# Mutating a minibinder against a winged helix-turn-helix regulator

The target was a winged helix-turn-helix transcriptional regulator from an unclassified Macrococcus.

Target sequence: MCPKFEQAVALLSHRWNGLIIYQLLECDKRFSELQQSIGISNKVLSERLKYLEQQKIIIKEVISVSPMNVIYQLTPKGQALAPVIDQIEMWSKEWLK

Starting binder: SIEREMRGYAREIRRALAEGRLDEAKRLARYARARFSIAVHRRFEAGGVSPERRERLERQLKALNRTRISSEEQIERFLRALEAIDED

Here is the predicted structure of the unmutated complex.
């Protein structure tokens, strides 16, 4: 089995990683928007966003600092997952209840 | 060209909306955004992009990335941003 394929499956198989990418494919989002949409704790969301940033899937952009306002966005590497996520969504709608 | 490809997506998105196929319109909008982001990235990697063109492409990408695509009204705003893309 290809090591790169194994790495991709590992990244996408983590519950929160796929859901975060799915949300960001709609548009750039704030931390609170991701939290509210996914129903994930602040601590876990923070850990997952840091991981995805380390993997170069997302970047964090500081919009303002008074008040602190940050937005998360997909990199081109992250955007390239759009057709993969779309096929998972289409498959799930047809085959899962 | 990027402009021509984005115009193609815009036409298909409009067709899907006119036919009441909101889910398809949303998928096409996600694809258009991804295709533009990847194309812009590849141009920056290749080099030779003037500072003016780089700034324009970055503004266009931000406009697409900041526009939601969950409702027909939001997709129509996305379409306006998509149709404004111009290579010059």
């Amino acid at each position: 089995m290809c090591p790169k394929f194994e790495q991709a499956v590992a990244l996408l198989s983590h519950r929160w990683n796929g859901l975060i990418i799915y949300q960001l494919l709609e548009c750039d989002k704030r931390f609170s928007e991701l939290q509210q949409s996914i129903g994930i704790s602040n601590k876990v969301l923070s850990e997952r966003l840091k991981y995805l940033e380390q993997q170069k899937i997302i970047i964090k952009e500081v919009i303002s600092v008074s008040p602190m306002n940050v937005i998360y966005q997909l990199t081109p590497k992250g955007q390239a997952l759009a057709p993969v996520i779309d096929q998972i969504e289409m498959w799930s709608k047809e085959w899962l209840k | 060209s990027i402009e021509r490809e984005m115009r193609g997506y815009a036409r298909e998105i409009r067709r899907a909306l006119a036919e009441g196929r909101l889910d398809e319109a949303k998928r096409l909008a996600r694809y258009a955004r991804a295709r533009f982001s990847i194309a812009v990235h590849r141009r920056f990697e290749a080099g030779g992009v003037s500072p003016e063109r780089r700034e324009r492409l970055e503004r266009q990408l931000k406009a697409l990335n900041r526009t939601r695509i969950s409702s027909e009204e939001q997709i129509e705003r996305f379409l306006r941003a998509l149709e404004a893309i111009d290579e010059d």

All structures and binding effects described here are computed predictions, and none was measured in an experiment.

1. With R68P, the binder's predicted association with the target improved. In this binder loop, the arginine had formed salt bridges with target E26 and E33, but it also lay near the positive charge of target K29. Proline gave up the bridges and rested against target E26 and C27. Relief of that repulsion, or a stiffer loop, may have outweighed the loss. This variant became the incumbent.

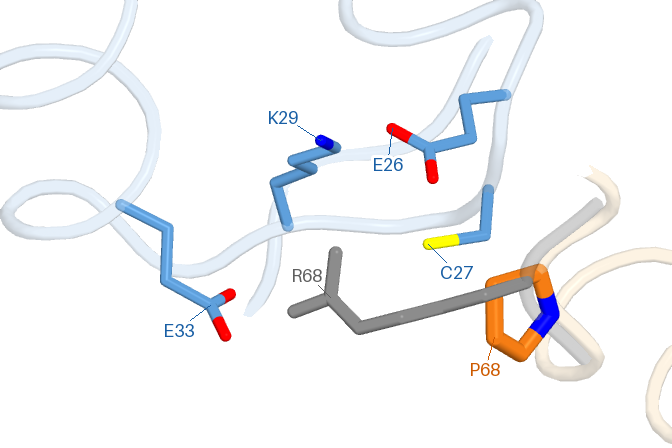
R68P beside target E26, C27, K29 and E33, with the old side chain gray, the new one orange and target residues blue. Here and below, any dashes link polar atoms that lie close in one sampled model; the text goes by what most predictions agree on, which may be fewer bonds.

2. The binder with I69V was expected to bind less avidly than the incumbent. Binder I69, next along the loop, had leaned on target E26, whereas valine, one carbon smaller, scarcely reached it. That small patch of packing apparently mattered, and I69 stayed.

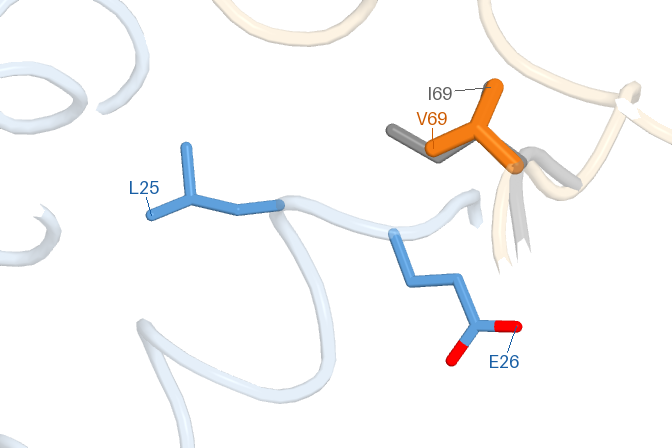
I69V beside target L25 and E26.

3. Applied to the incumbent, N65R was predicted to benefit binding. The asparagine, in binder helix 3, had made a main-chain hydrogen bond to the backbone of target D28. Arginine kept it, packed against target D28 and Q73, hydrogen-bonded to Q73 and formed salt bridges with D28 and E61. A long, positive side chain seemed well matched to this acidic patch, and the mutation was carried forward.

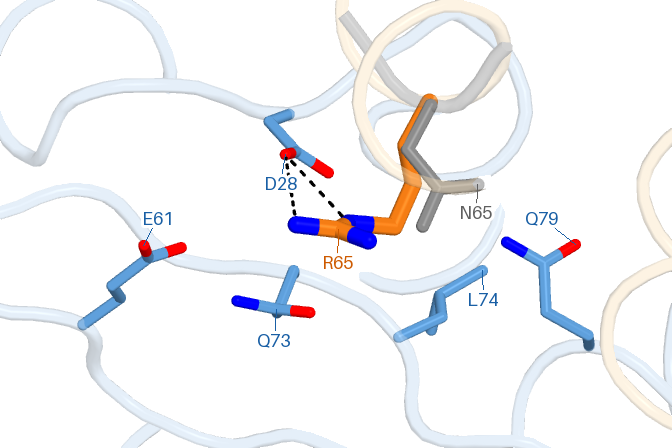
N65R among target D28, E61 and Q73.

4. For R30L/I38Q/R59E/R65N, the computed binding verdict was strongly unfavorable. In binder helix 2, L30 still lay against target L25 and A82 but lost the arginine's salt bridges to D86 and E89. Binder N65 gave up the bridges to target D28 and E61. Binder Q38 still met target A80, and position 59 had no lasting contact either way. Losing charge pairing at two acidic patches was the likeliest cause, though the mutations could not be separated. The incumbent stood.

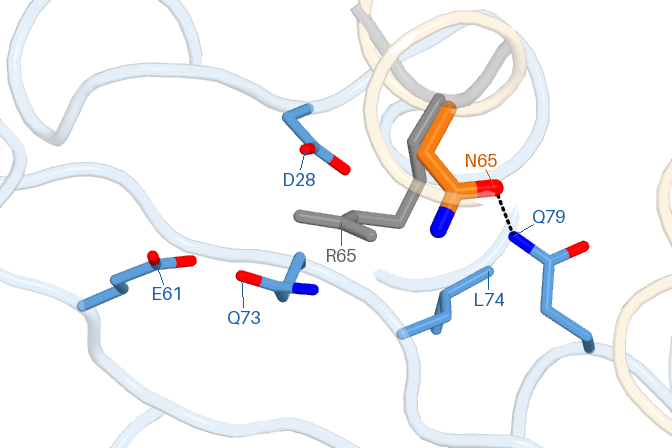
R65N among target D28, E61, Q73 and Q79.

5. Following Y31N/A34M/T67I, the modelled complex was about as stable as before. Binder N31 kept a hydrogen bond to target D86 but lost the tyrosine's packing against A82, P83 and D86. Meanwhile binder M34 reached beyond target Q79 to A82 and P83, perhaps making up for the missing ring. Binder position 67 only grazed target E26 and C27 with either side chain. The mutations were not kept.

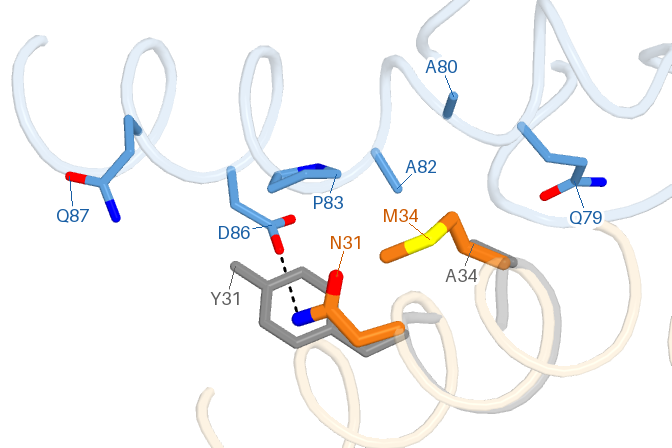
Y31N and A34M beside target Q79, A82, P83 and D86.

6. With D23Y/Y31L/S37T, association appeared to improve in the prediction. Binder D23 had hardly touched target K93, whereas tyrosine lay against both K93 and E89 and hydrogen-bonded to E89. Binder L31 covered target A82, P83 and D86 as the tyrosine had, without its hydrogen bond. Binder T37, with an extra methyl group, touched target P76 as well as Q79. Broader packing along helix 2 plausibly helped, and all three mutations entered the incumbent.

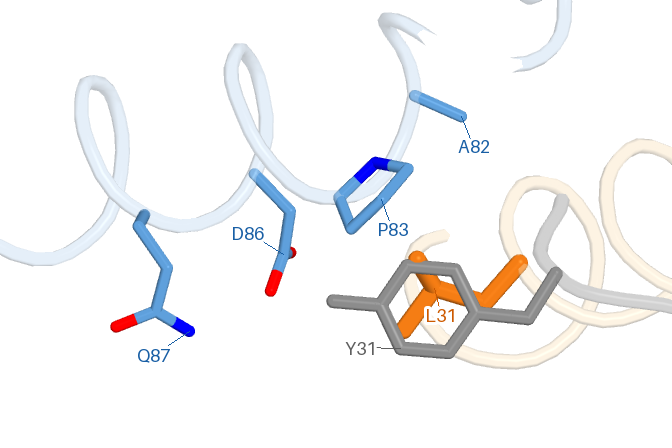
Y31L beside target A82, P83 and D86.

7. The binder carrying L31F/I38M/H41Q was predicted to bind far less avidly than the incumbent. Binder L31 had sat on target A82, P83 and D86, binder I38 on target A80, and binder H41 on target P76. The variant could not be placed reliably on the target, so there were no new contacts to interpret. Reshaping three side chains on one helical face may have spoiled the fit, and the variant was dropped.

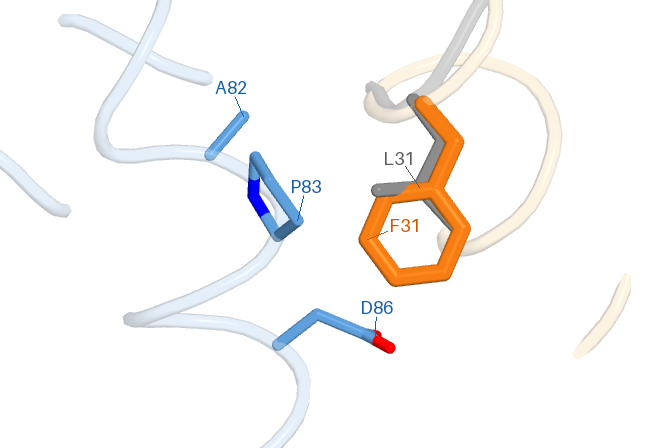
L31F near target A82, P83 and D86, with the variant laid onto the earlier design's pose.

8. Introducing Y23D/L31Y/R65N was predicted to be detrimental to binding. Each mutation restored a starting residue. Binder D23 traded the ring's contacts for a salt bridge to target K93, and binder Y31 regained its hydrogen bond to target D86. Binder N65 kept only the backbone bond to target D28, losing the arginine's hold on D28, E61 and Q73. The new polar contacts apparently did not cover these losses, and the incumbent remained.

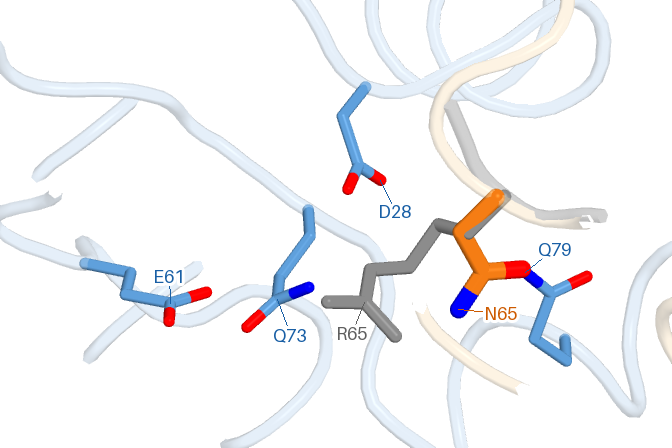
R65N beside target D28, E61 and Q73.

9. Following Y23D alone, the computed complex was less stable. Aspartate again paired with target K93, but the hydrogen bond to target E89 and the packing against both residues were gone. This isolated the value of binder Y23, which was retained. A ring lying along these long side chains probably offered more than a salt bridge competing with water.

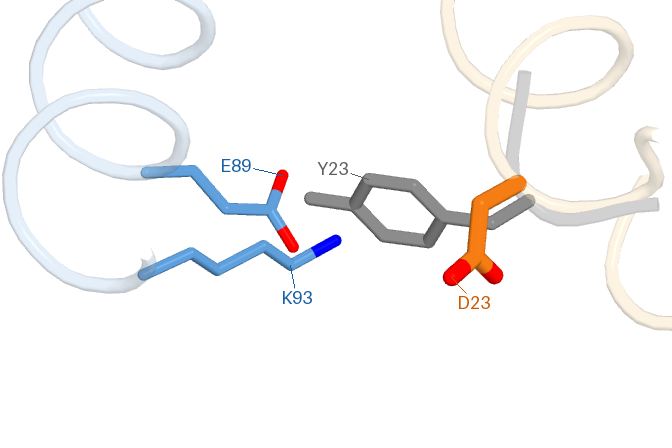
Y23D beside target E89 and K93.

10. With R66N, the modelled association deteriorated. Binder R66, in helix 3, had packed against target D28 and I71 and formed salt bridges with D28 and E61, while the short, neutral asparagine merely brushed D28. Its binder neighbor R65 also lost the backbone bond to target D28 and the bridge to E61. R66 therefore seemed to brace this whole corner of the interface, and it stayed.

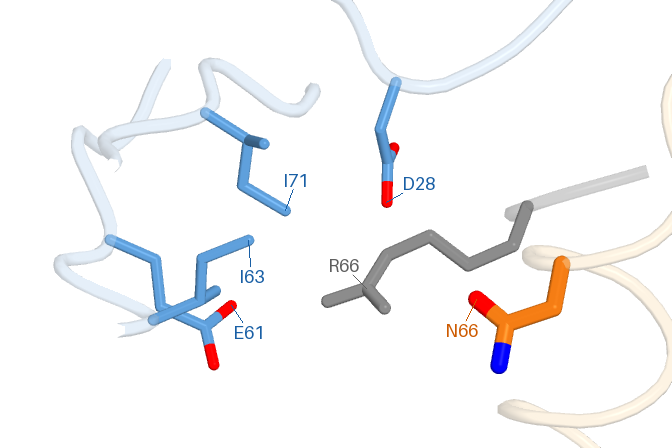
R66N among target D28, E61, I63 and I71.

11. The binder with Y23Q/L31Y/R33K/R66Y was expected to bind much less avidly than the incumbent. Binder Q23 made only glancing contact with target E89 and K93, and binder Y66 skimmed target C27 and D28 with no salt bridges. Binder Y31 met target P83 and D86 but not A82, while binder K33 preserved the hydrogen bonds to the backbone of target L25 and E26. Given the earlier single mutations, positions 23 and 66 were the main suspects. Nothing was carried forward.

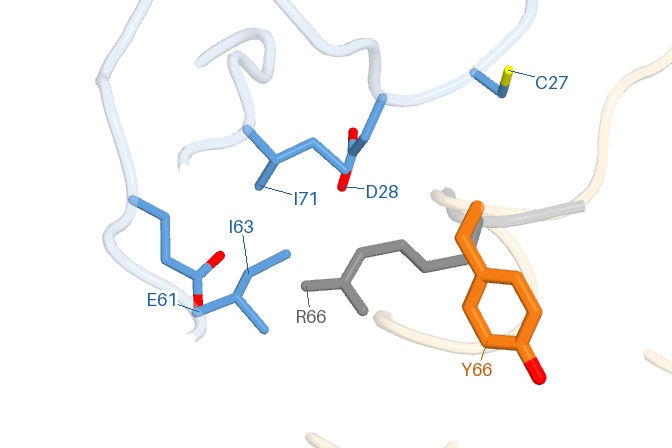
R66Y among target C27, D28, E61 and I71.

12. Applied alone, R30K was predicted to be roughly neutral for binding. Lysine reproduced the arginine's packing against target L25 and its salt bridge to target E89, suggesting that either long, positive side chain could serve here. The incumbent kept R30.

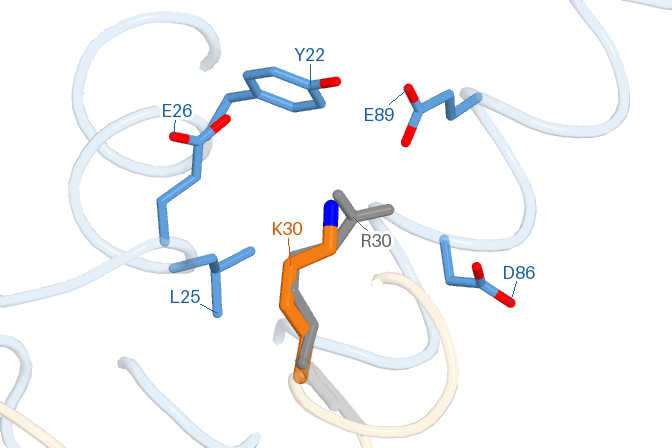
R30K beside target L25, D86 and E89.

13. For A34S, the predicted binding verdict was about neutral. Binder A34 had rested on target Q79, and serine instead hydrogen-bonded to that residue's backbone. The new bond may only have repaid the cost of taking a hydroxyl out of water. Alanine was retained.

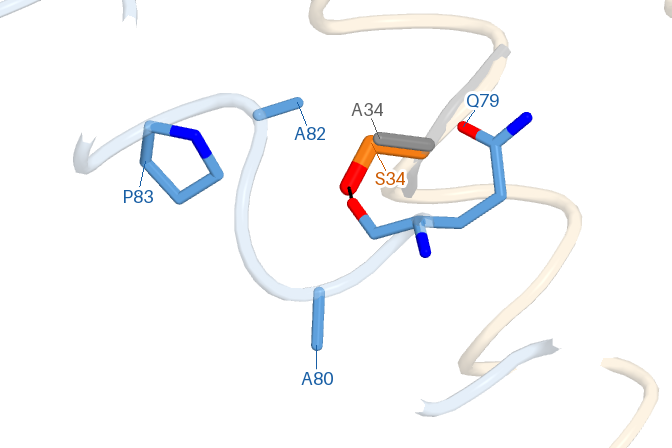
A34S beside target Q79, A80, A82 and P83.

14. Following I38L, the modelled complex was about equally stable. Leucine kept the isoleucine's contact with target A80 and also reached target P76, with no clear benefit. This small nonpolar surface seemed to accept either branching pattern, and the incumbent was unchanged.

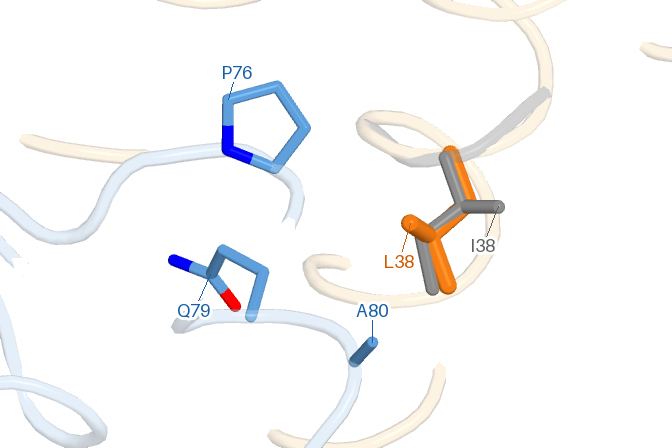
I38L beside target P76, Q79 and A80.

15. With A34Y/I38R/R65F, predicted association deteriorated sharply. No dependable binding arrangement emerged, so only the old contacts offered clues. The mutations put a bulky ring where binder A34 had met target Q79, a charge where binder I38 had met target A80, and an uncharged ring where binder R65 had paired with target D28 and E61. Any of these could have done harm, and none was kept.

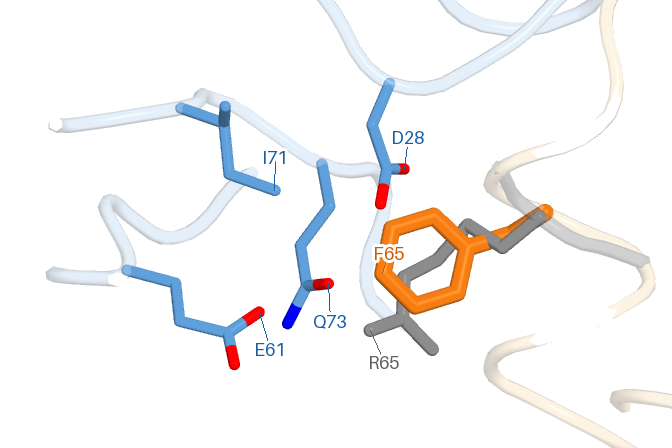
R65F near target D28, E61, I71 and Q73, with the variant laid onto the earlier design's pose.

16. The binder with R30K/R33M/R80E/A81L was expected to bind more avidly than the incumbent, and replaced it. Binder K30 held the same contacts with target L25 and E89. Binder M33 lost the hydrogen bonds to the backbone of target L25 and E26 and only grazed Q79, while E80 and L81, in binder helix 4, made no persistent contact. Target E61 gained a salt bridge with binder K62 and lost one with binder R65. These contacts did not readily explain the improvement, and R30K alone had been neutral.

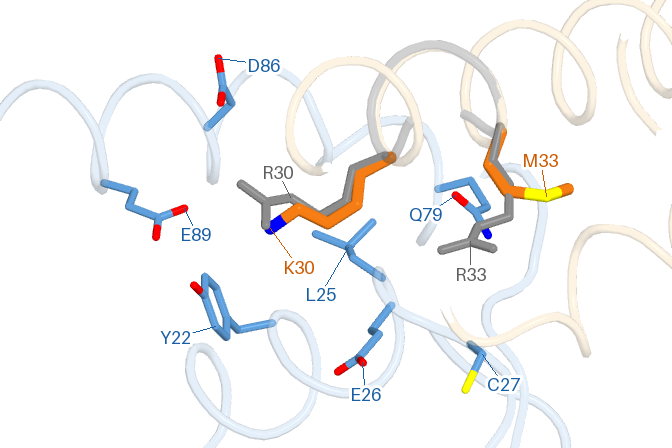
R30K and R33M near target L25, E26, Q79 and E89.

17. Applied to this binder, Y23F/L31M/I38T/H41E was predicted to be severely detrimental to binding, and was not kept. The variant's position on the target was too uncertain to assign contacts. Binder F23 lacked the hydroxyl for bonding to target E89, and binder M31 changed the shape presented to target A82, P83 and D86. Binder T38 and E41 brought polarity and charge to sites that had faced target A80 and P76. Which change mattered most could not be resolved.

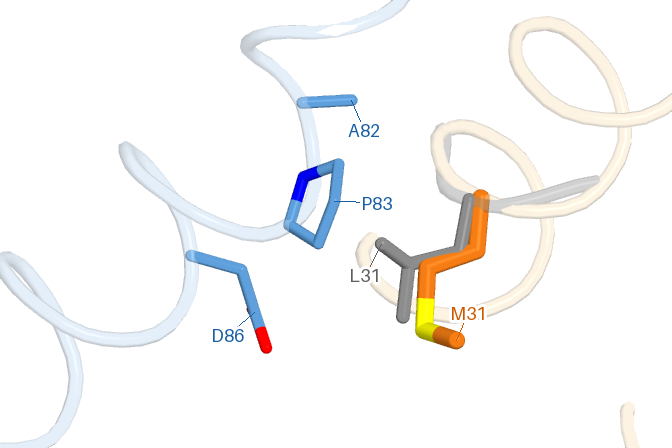
L31M near target A82, P83 and D86, with the variant laid onto the earlier design's pose.

The best design was variant 16, which carried D23Y/R30K/Y31L/R33M/S37T/N65R/R68P/R80E/A81L. It had a confidently modelled interface and was predicted to bind far better than the starting binder.

Final sequence: SIEREMRGYAREIRRALAEGRLYEAKRLAKLAMARFTIAVHRRFEAGGVSPERRERLERQLKALRRTPISSEEQIERFLELLEAIDED

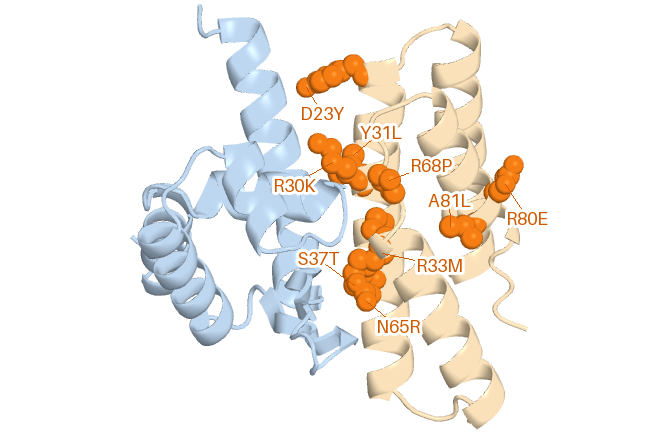
The whole final complex, with the target pale blue, the binder pale orange and side chains that differ from the start as orange spheres.

Overall, the predictions favored long, positive side chains against two acidic patches on this target. In binder helix 3, R65 and R66 engaged the patch around target D28 and E61, joined by binder K62, and asparagine was poorer at both 65 and 66. In binder helix 2, R27 paired with target D86, and either arginine or lysine at binder position 30 paired with target E89. At binder position 23, a tyrosine lying on target K93 and bonding to E89 was preferred to a salt-bridging aspartate.

Between those patches, the predictions favored modest-sized side chains fitted to target P76, Q79, A80, A82 and P83. The binder supplied L31, alanine or serine at 34, T37, isoleucine or leucine at 38, and H41. In the binder loop beside target E26, proline was preferred to arginine at 68, and isoleucine to valine at 69. The changes to avoid, by these predictions, were removing the helix 3 arginines, losing the ring at 23, and combining bulky, polar or charged replacements across the central face of helix 2, although that last warning rested only on variants with several mutations.